Designing a minibinder for a Sphingobacterium DUF7674 domain-containing protein

Target sequence: MKNKIVTSIKEWFPHCVPSETDATEYMLLQCVADYCIACFGGQQEDHLKAKEAIHIISILYYNGSLHERNAIENEFLERISHAESPASLRQHIDFLPKELRPVYMKTILEN

Starting binder: MSEEEELSRSERYRLKRERRRELVETLLAIIKEEGFSEEEEEEIIKKAISILKDLEEEEGEEEEQ

In silico complex, binder last:
């Protein structure tokens, strides 16, 4: 397997990414981030979709190499963090697994 | 240059600073309510406090006028 991020995103999120094989890990992470941002603005069912997506990304993060963790931080977490407000942060922090929350908060502070 | 343009730019800086202050204060409140691992929590708190101090200093400099 050449890249776990690419393989996993295509398997778990085929509906939000192109089915073609040319997408880079960075492009796919950005697509899933945009999917999560859209879900945050939706209804309660959509919030569950965002929570599930973040959970899958967190598994890739914990099991990832330094390169994979940096890609997730820079292309997924940073992208979501730019949309945060005080109200949205309180709502969204519960969607993150506890171990990912400090990483996300550091990302917000570095914005 | 019109007065409208100067007020809009000054207001944009003030609004950005206020939004960042509120976000950082909310982040600190969440940490105090829920907690994280001690090492990561301490680092985040120190950075957040430093940011709030810098924002307060910037606001004070603007009010000197």
């Amino acid at each position: 397997m050449k890249n776990k991020i690419v393989t996993s995103i295509k398997e778990w999120f085929p509906h939000c990414v192109p089915s073609e094989t040319d997408a880079t890990e960075y492009m796919l992470l950005q697509c899933v981030a945009d999917y999560c941002i859209a879900c945050f603005g939706g209804q309660q069912e959509d919030h569950l979709k965002a929570k599930e997506a973040i959970h899958i990304i967190s598994i890739l993060y914990y099991n990832g190499s330094l390169h994979e963790r940096n890609a997730i931080e820079n292309e997924f977490l940073e992208r979501i963090s730019h949309a945060e407000s005080p109200a949205s942060l309180r709502q969204h922090i519960d969607f993150l697994p506890k171990e990912l929350r400090p990483v996300y908060m550091k990302t917000i502070l570095e914005n | 240059m019109s007065e409208e343009e100067e007020l809009s730019r000054s207001e944009r800086y003030r609004l950005k600073r206020e939004r960042r202050r509120e976000l950082v204060e909310t982040l600190l409140a969440i940490i105090k309510e829920e907690g994280f691992s001690e090492e990561e929590e301490e680092e985040i708190i120190k950075k957040a406090i430093s940011i709030l101090k810098d924002l307060e200093e910037e606001e004070g400099e603007e009010e000197e006028q």

All structures and binding effects here are computed estimates that only experiments could confirm.

Q: The binder's Ala29 grazes target Arg90, its Ile30 packs against target Leu89, Arg90, Ile93 and Met105, and its Phe36 against target Arg101, Pro102 and Met105. Is Ala29→Trp with Ile30→Leu and Phe36→Tyr a predicted upgrade or downgrade?

A: A downgrade, so the starting binder remains the parent sequence, the best design so far. Trp29 adds no real contact, and Leu30 keeps only Leu89. Tyr36 hydrogen-bonds to target Asp94 but leaves Pro102. Lost nonpolar packing probably outweighs the new bond.

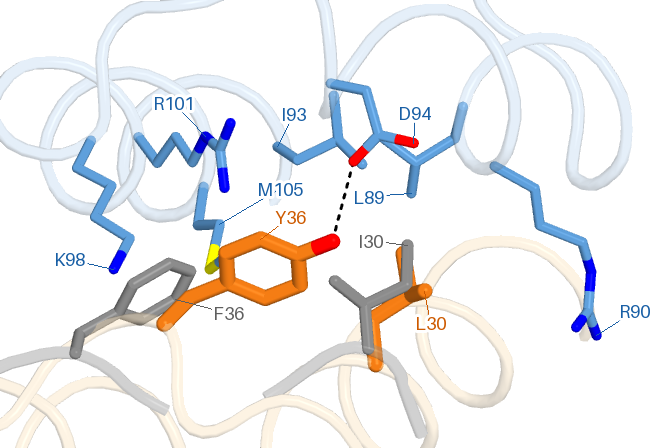
Phe36→Tyr and Ile30→Leu near target Leu89, Asp94 and Met105, with old side chains gray, new ones orange and target residues blue. Only one of the repeated predictions is pictured each time, with dashes for its possible hydrogen bonds; some don't hold up in repeat predictions, and the text doesn't count them.

Q: Binder Arg20 hydrogen-bonds to the target backbone at Leu109 and Asn111, while Glu34 forms a salt bridge with target Arg101. Which is predicted to bind more tightly, Arg20→His with Glu34→Asn or the parent sequence?

A: The parent sequence, by a wide margin. The shorter His20 reaches only Leu109, and Asn34 hydrogen-bonds to Arg101 without an opposing charge. Lost reach and lost charge may both matter.

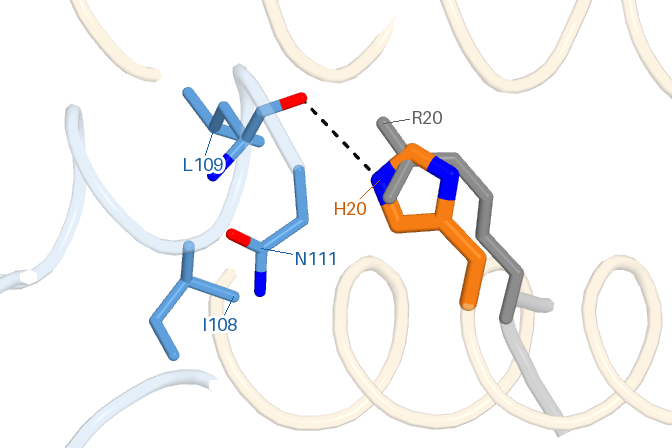
Arg20→His beside target Ile108, Leu109 and Asn111.

Q: Binder Ile30 sits on the target's Leu89, Ile93 and Met105 patch, and Lys47 and Ile51 rest on target Leu109. Do Ile30→Phe, Lys47→Arg and Ile51→Met make a poorer predicted binder?

A: Yes, far poorer. The variant cannot be placed reliably on the target, so its contacts are unknown. A rigid aromatic ring may not fit at position 30, though this trial cannot separate the mutations.

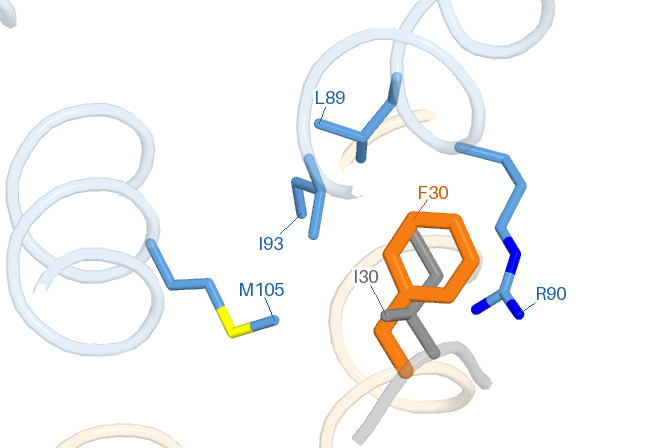
Ile30→Phe with target Leu89, Arg90, Ile93 and Met105.

Q: Binder Glu22 brushes target Pro86, Glu43 pairs with target Lys106, and Ile44 packs against target Pro102, Met105 and Lys106. Would ordering Glu22→Asp, Glu43→Gln and Ile44→Lys give me a better predicted binder?

A: No, a much worse one, with no dependable binding arrangement. Plausibly, Lys44 forces a positive charge into a nonpolar contact beside Lys106 just as Gln43 removes a compensating negative charge.

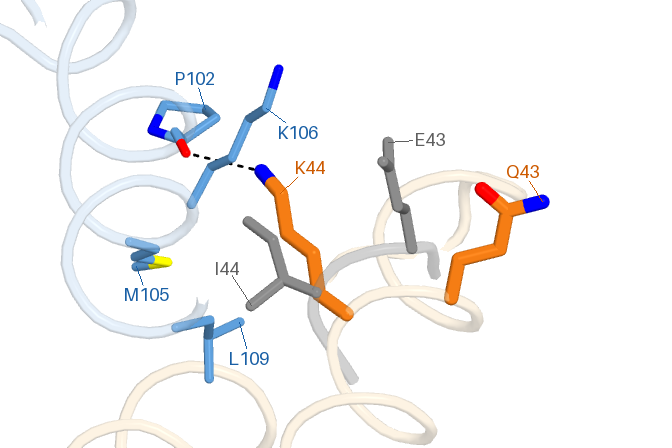
Ile44→Lys and Glu43→Gln with target Pro102, Met105 and Lys106.

Q: Binder Ile30 covers the patch around target Ile93, and Glu40 leans on target Pro102. Suppose Ile30→Glu and Glu40→Pro were introduced: what would happen to predicted binding?

A: It would probably weaken sharply, and the modelled complex is too uncertain to read. Burying a carboxylate against nonpolar residues is costly, and proline might also disturb the binder's second helix.

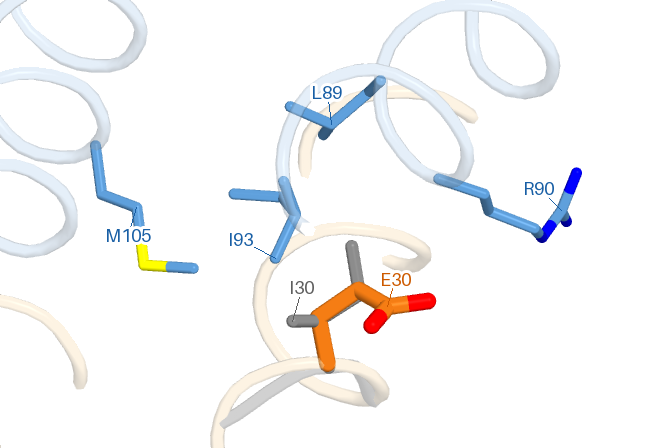
Ile30→Glu with target Leu89, Ile93 and Met105.

Q: Binder Arg19 hardly reaches target Ser85, and Val24 packs against target Leu109. Before I order Arg19→Lys with Val24→Ala, are they expected to hurt binding?

A: Yes, predicted binding suffers badly. Lys19 gains a hydrogen bond to the backbone of target Glu84, but Ala24 scarcely meets Leu109, and binder Arg20 loses its bond to that residue. Alanine seems too small to support this end of the interface.

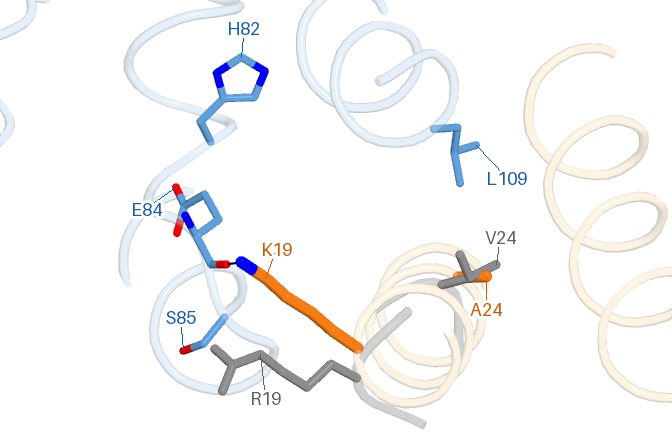
Arg19→Lys and Val24→Ala near target Glu84, Ser85 and Leu109.

Q: Binder Ile30 contacts target Leu89, Arg90, Ile93 and Met105, while Glu34 pairs with target Arg101 near the like-charged Asp94. Is Ile30→Glu with Glu34→Ile a predicted upgrade or downgrade?

A: A large downgrade, without a trustworthy model of the complex. Glu30 has now fared badly alongside different mutations, suggesting that the patch rejects charge despite nearby Arg90. Ile34 also cannot form a salt bridge.

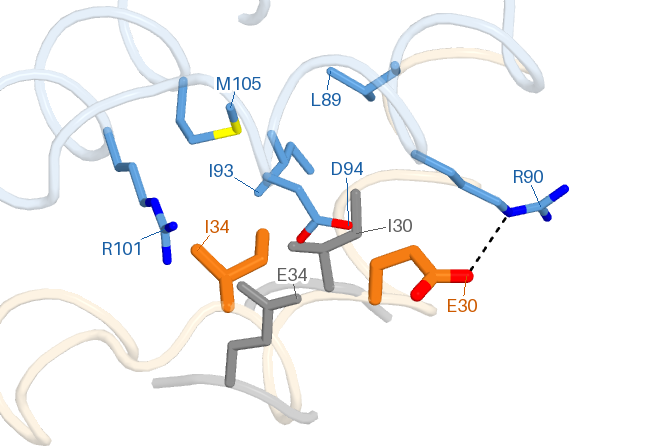
Ile30→Glu and Glu34→Ile with target Arg90, Ile93 and Arg101.

Q: Binder Glu40 touches target Pro102, Glu43 pairs with target Lys106, and Lys47 lies on target Leu109. Compare the parent sequence with Glu40→Val, Glu43→Lys and Lys47→Ser: which is predicted to bind more tightly?

A: The parent sequence. Val40 retains Pro102, but Lys43 finds no stable partner and Ser47 only skims Leu109. Binder Ile44 also slips off Lys106, which probably favors acidic neighbors.

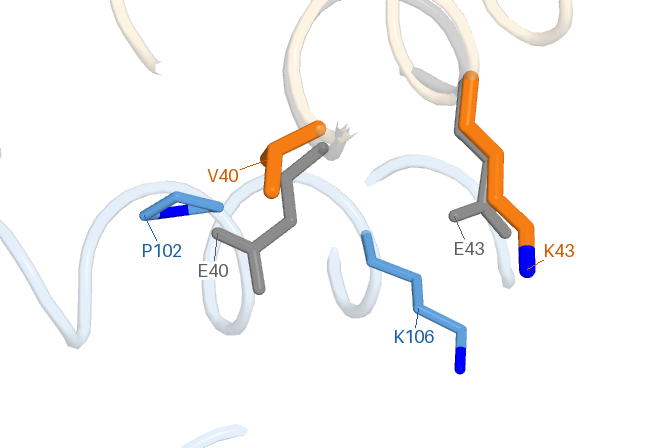
Glu40→Val and Glu43→Lys beside target Pro102 and Lys106.

Q: Binder Arg20 bonds to the target's C-terminal backbone, Ile30 packs around target Ile93, and Glu40 touches target Pro102. Do Arg20→Met, Ile30→Leu and Glu40→Asp make a poorer predicted binder?

A: Yes, a poorer one. Asp40 gains a salt bridge to target Lys106, but Met20 cannot replace arginine's hydrogen bonds, and both Leu30 and binder Glu33 lose target Arg90. Those losses likely outweigh the gain.

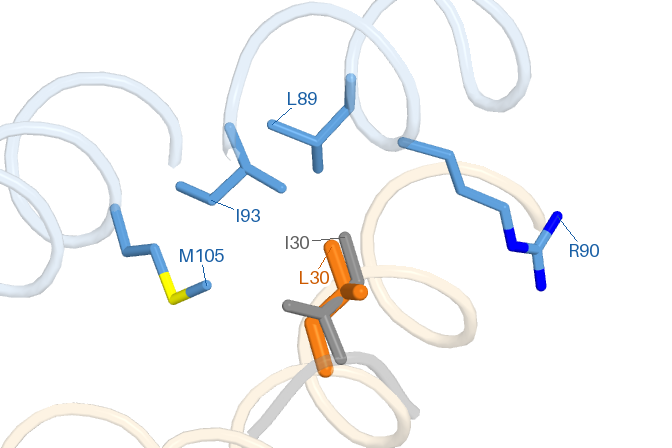
Ile30→Leu among target Leu89, Arg90, Ile93 and Met105.

Q: Binder Phe36, in the loop between the helices, packs against target Arg101, Pro102 and Met105, and Glu40 touches Pro102. Would ordering Phe36→Leu with Glu40→Asp give me a better predicted binder?

A: Yes, and this variant becomes the parent sequence. Leu36 touches only Pro102, while Asp40 keeps Pro102 and again pairs with target Lys106. The shorter acid seems well placed for that lysine, and the smaller leucine may let binder Glu34 settle onto Met105, but neither mutation is tested alone.

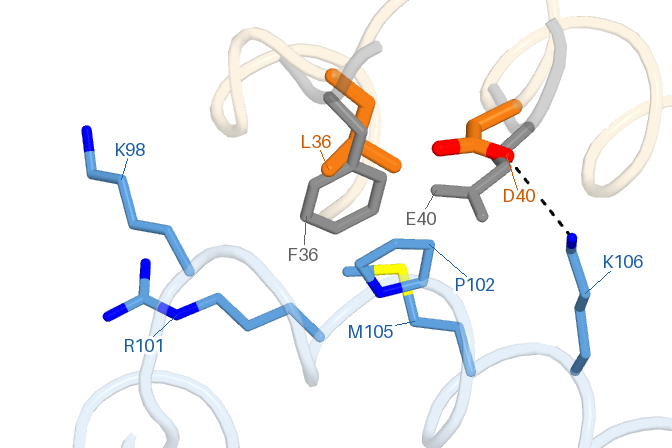
Phe36→Leu and Glu40→Asp near target Arg101, Pro102 and Lys106.

Q: Binder Glu34 now forms salt bridges with target Arg90 and Arg101, while Asp40 and Glu43 both pair with target Lys106. Suppose Glu34→Gly, Asp40→Ser and Glu43→His were introduced: what would happen to predicted binding?

A: It would probably weaken. Gly34 and His43 hold no lasting contact, and Ser40 just grazes target Pro102. The likely cause is that these positive target residues lose their acidic partners.

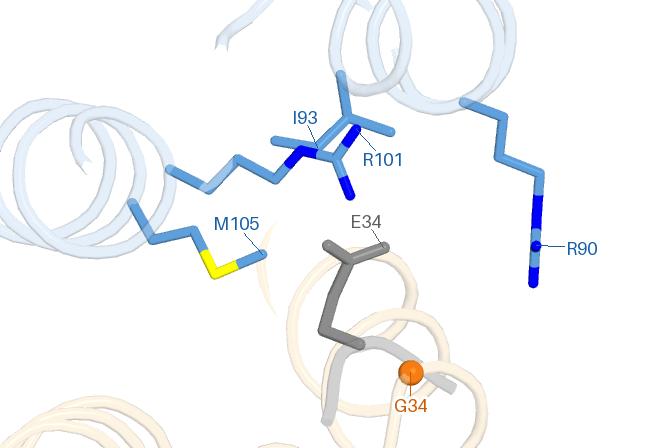
Glu34→Gly with target Arg90, Arg101 and Met105.

Q: Binder Leu23 packs against target Ser85, Pro86 and Ile108, and Lys47 now pairs with target Glu110. Before I order Leu23→Phe with Lys47→Met, are they expected to hurt binding?

A: No, they look essentially neutral, and the parent sequence stays. Phe23 leaves Ile108 but adds target Glu84 and Leu89. Met47 trades the salt bridge for packing on target Lys106, Leu109 and Glu110. Gains and losses may simply cancel.

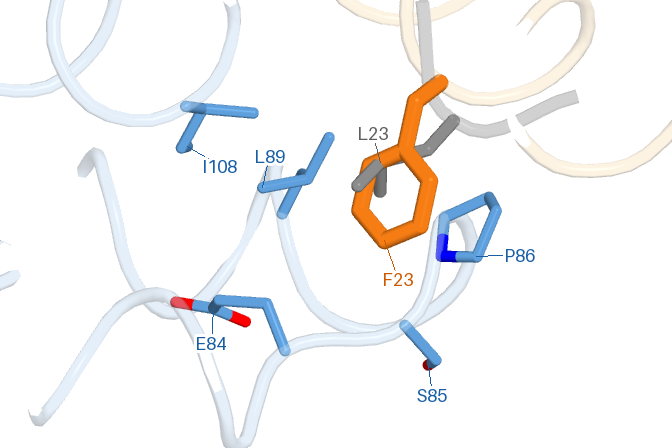
Leu23→Phe among target Glu84, Ser85, Pro86, Leu89 and Ile108.

Q: Binder Arg19 has no stable target contact, Ile31 now only brushes target Met105, and Ile51 rests on target Leu109. Is Arg19→Ser with Ile31→Val and Ile51→Met a predicted upgrade or downgrade?

A: Neither; it is a sideways move and is not kept. Ser19 grazes target Pro86, Val31 packs against Met105, and Met51 keeps Leu109. Methionine seems tolerated here, which points to Phe30 or Arg47 as the earlier trouble.

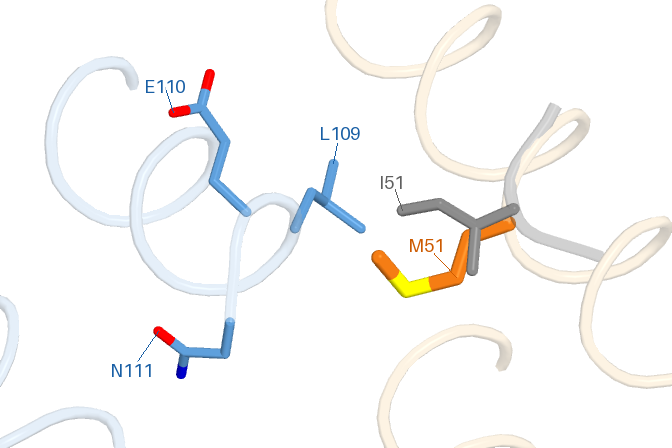
Ile51→Met beside target Leu109, Glu110 and Asn111.

Q: Binder Glu34 spans target Arg90 and Arg101 and touches target Met105, while Asp40 meets target Pro102 and Lys106. Which is predicted to bind more tightly, Glu34→Asp with Asp40→Tyr or the parent sequence?

A: The parent sequence. Asp34 keeps only Arg101, and Tyr40 keeps Pro102 but gives up the salt bridge. Position 34 may need glutamate's length as well as its charge.

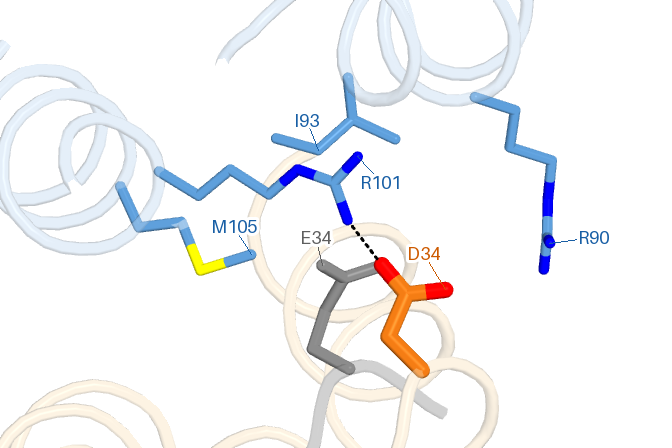
Glu34→Asp with target Arg90, Arg101 and Met105.

Q: Binder Arg19 lacks a steady partner, Ile30 packs against target Leu89, Arg90 and Ile93, and Asp40 meets target Pro102 and Lys106. Do Arg19→Ile, Ile30→Leu and Asp40→Gly make a poorer predicted binder?

A: Yes, a poorer one. Ile19 merely skims target Pro86, Leu30 keeps isoleucine's partners, and Gly40 loses contact. The missing aspartate is the clearest explanation, though every Leu30 variant has also fallen behind.

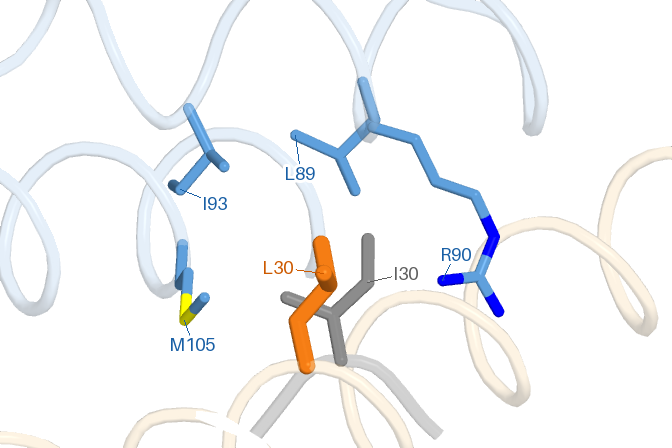
Ile30→Leu against target Leu89, Arg90 and Ile93.

Q: Binder Arg19 makes no lasting contact, Thr26 packs against target Pro86, and Ile31 brushes target Met105. Would ordering Arg19→Gln, Thr26→Asn and Ile31→Ala give me a better predicted binder?

A: Yes, and it becomes the parent sequence. Asn26 hydrogen-bonds to the backbone of Pro86, while Gln19 and Ala31 only graze the target. Binder Leu27 regains target Ile108, and Glu34 no longer sits close to target Asp94. The new bond and reduced repulsion may help, but no mutation can be credited alone.

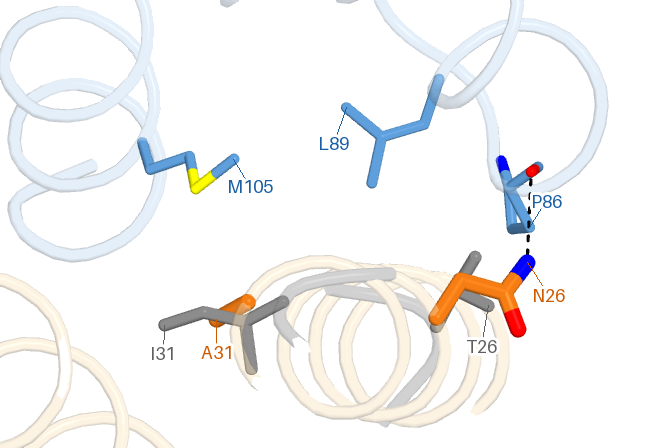
Thr26→Asn and Ile31→Ala near target Pro86, Leu89 and Met105.

Q: Binder Ile30 packs against target Leu89, Arg90 and Ile93, and Glu34 pairs with target Arg90 and Arg101. Suppose Ile30→Thr and Glu34→His were introduced: what would happen to predicted binding?

A: It would probably weaken, so the parent sequence stays. Thr30 keeps only Ile93. His34 packs against Ile93 and Arg101 and hydrogen-bonds to target Asp94, while binder Glu33 picks up Arg90. These apparently do not replace the lost packing and salt bridges.

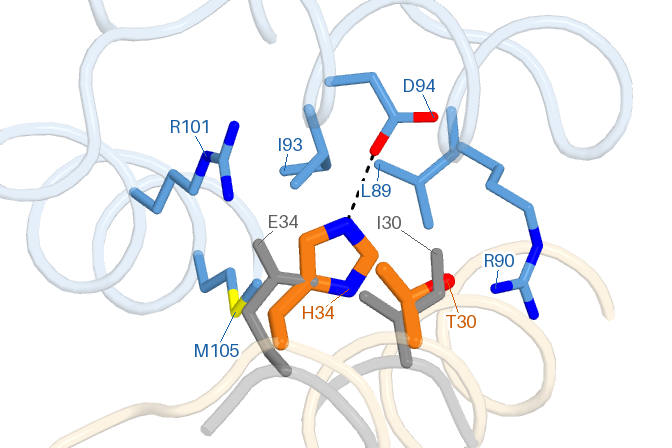
Glu34→His and Ile30→Thr near target Arg90, Ile93, Asp94 and Arg101.

The best design carries Phe36→Leu and Glu40→Asp, followed by Arg19→Gln, Thr26→Asn and Ile31→Ala. It is predicted to bind far better than the starting binder, with a confidently modelled interface.

Final binder: MSEEEELSRSERYRLKREQRRELVENLLAIAKEEGLSEEDEEEIIKKAISILKDLEEEEGEEEEQ

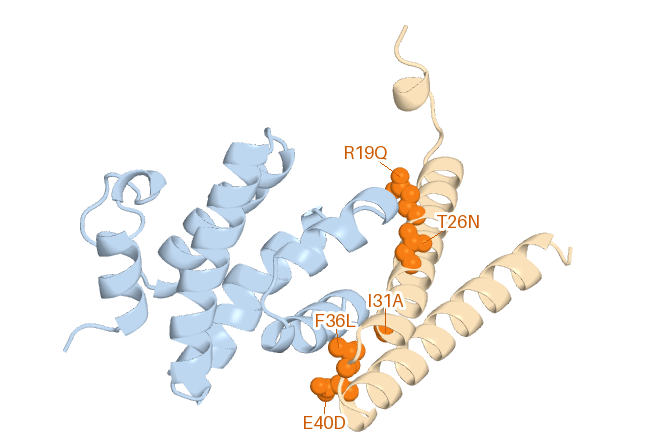
The final complex, with the target pale blue, the binder pale orange and side chains that differ from the start as orange spheres.

For this target, the predictions favor a nonpolar core with polar partners around it. Binder Leu23, Val24, Leu27, Ile30, Ile44 and Ile51 cover target Leu89, Ile93, Met105, Ile108 and Leu109, and Leu36 rests on target Pro102. Acidic side chains suit the target's positive residues: binder Glu34 for Arg90 and Arg101, and binder Asp40 and Glu43 for Lys106. Binder Arg20 and Asn26 supply hydrogen bonds to the target backbone, while binder positions 19, 31 and 47 look more forgiving.

Although mutations are only tested in groups, the predictions argue against charge at binder positions 30 and 44, replacing Ile30 at all, shrinking Val24, giving up Arg20, shortening Glu34, or removing the acids at 34, 40 and 43.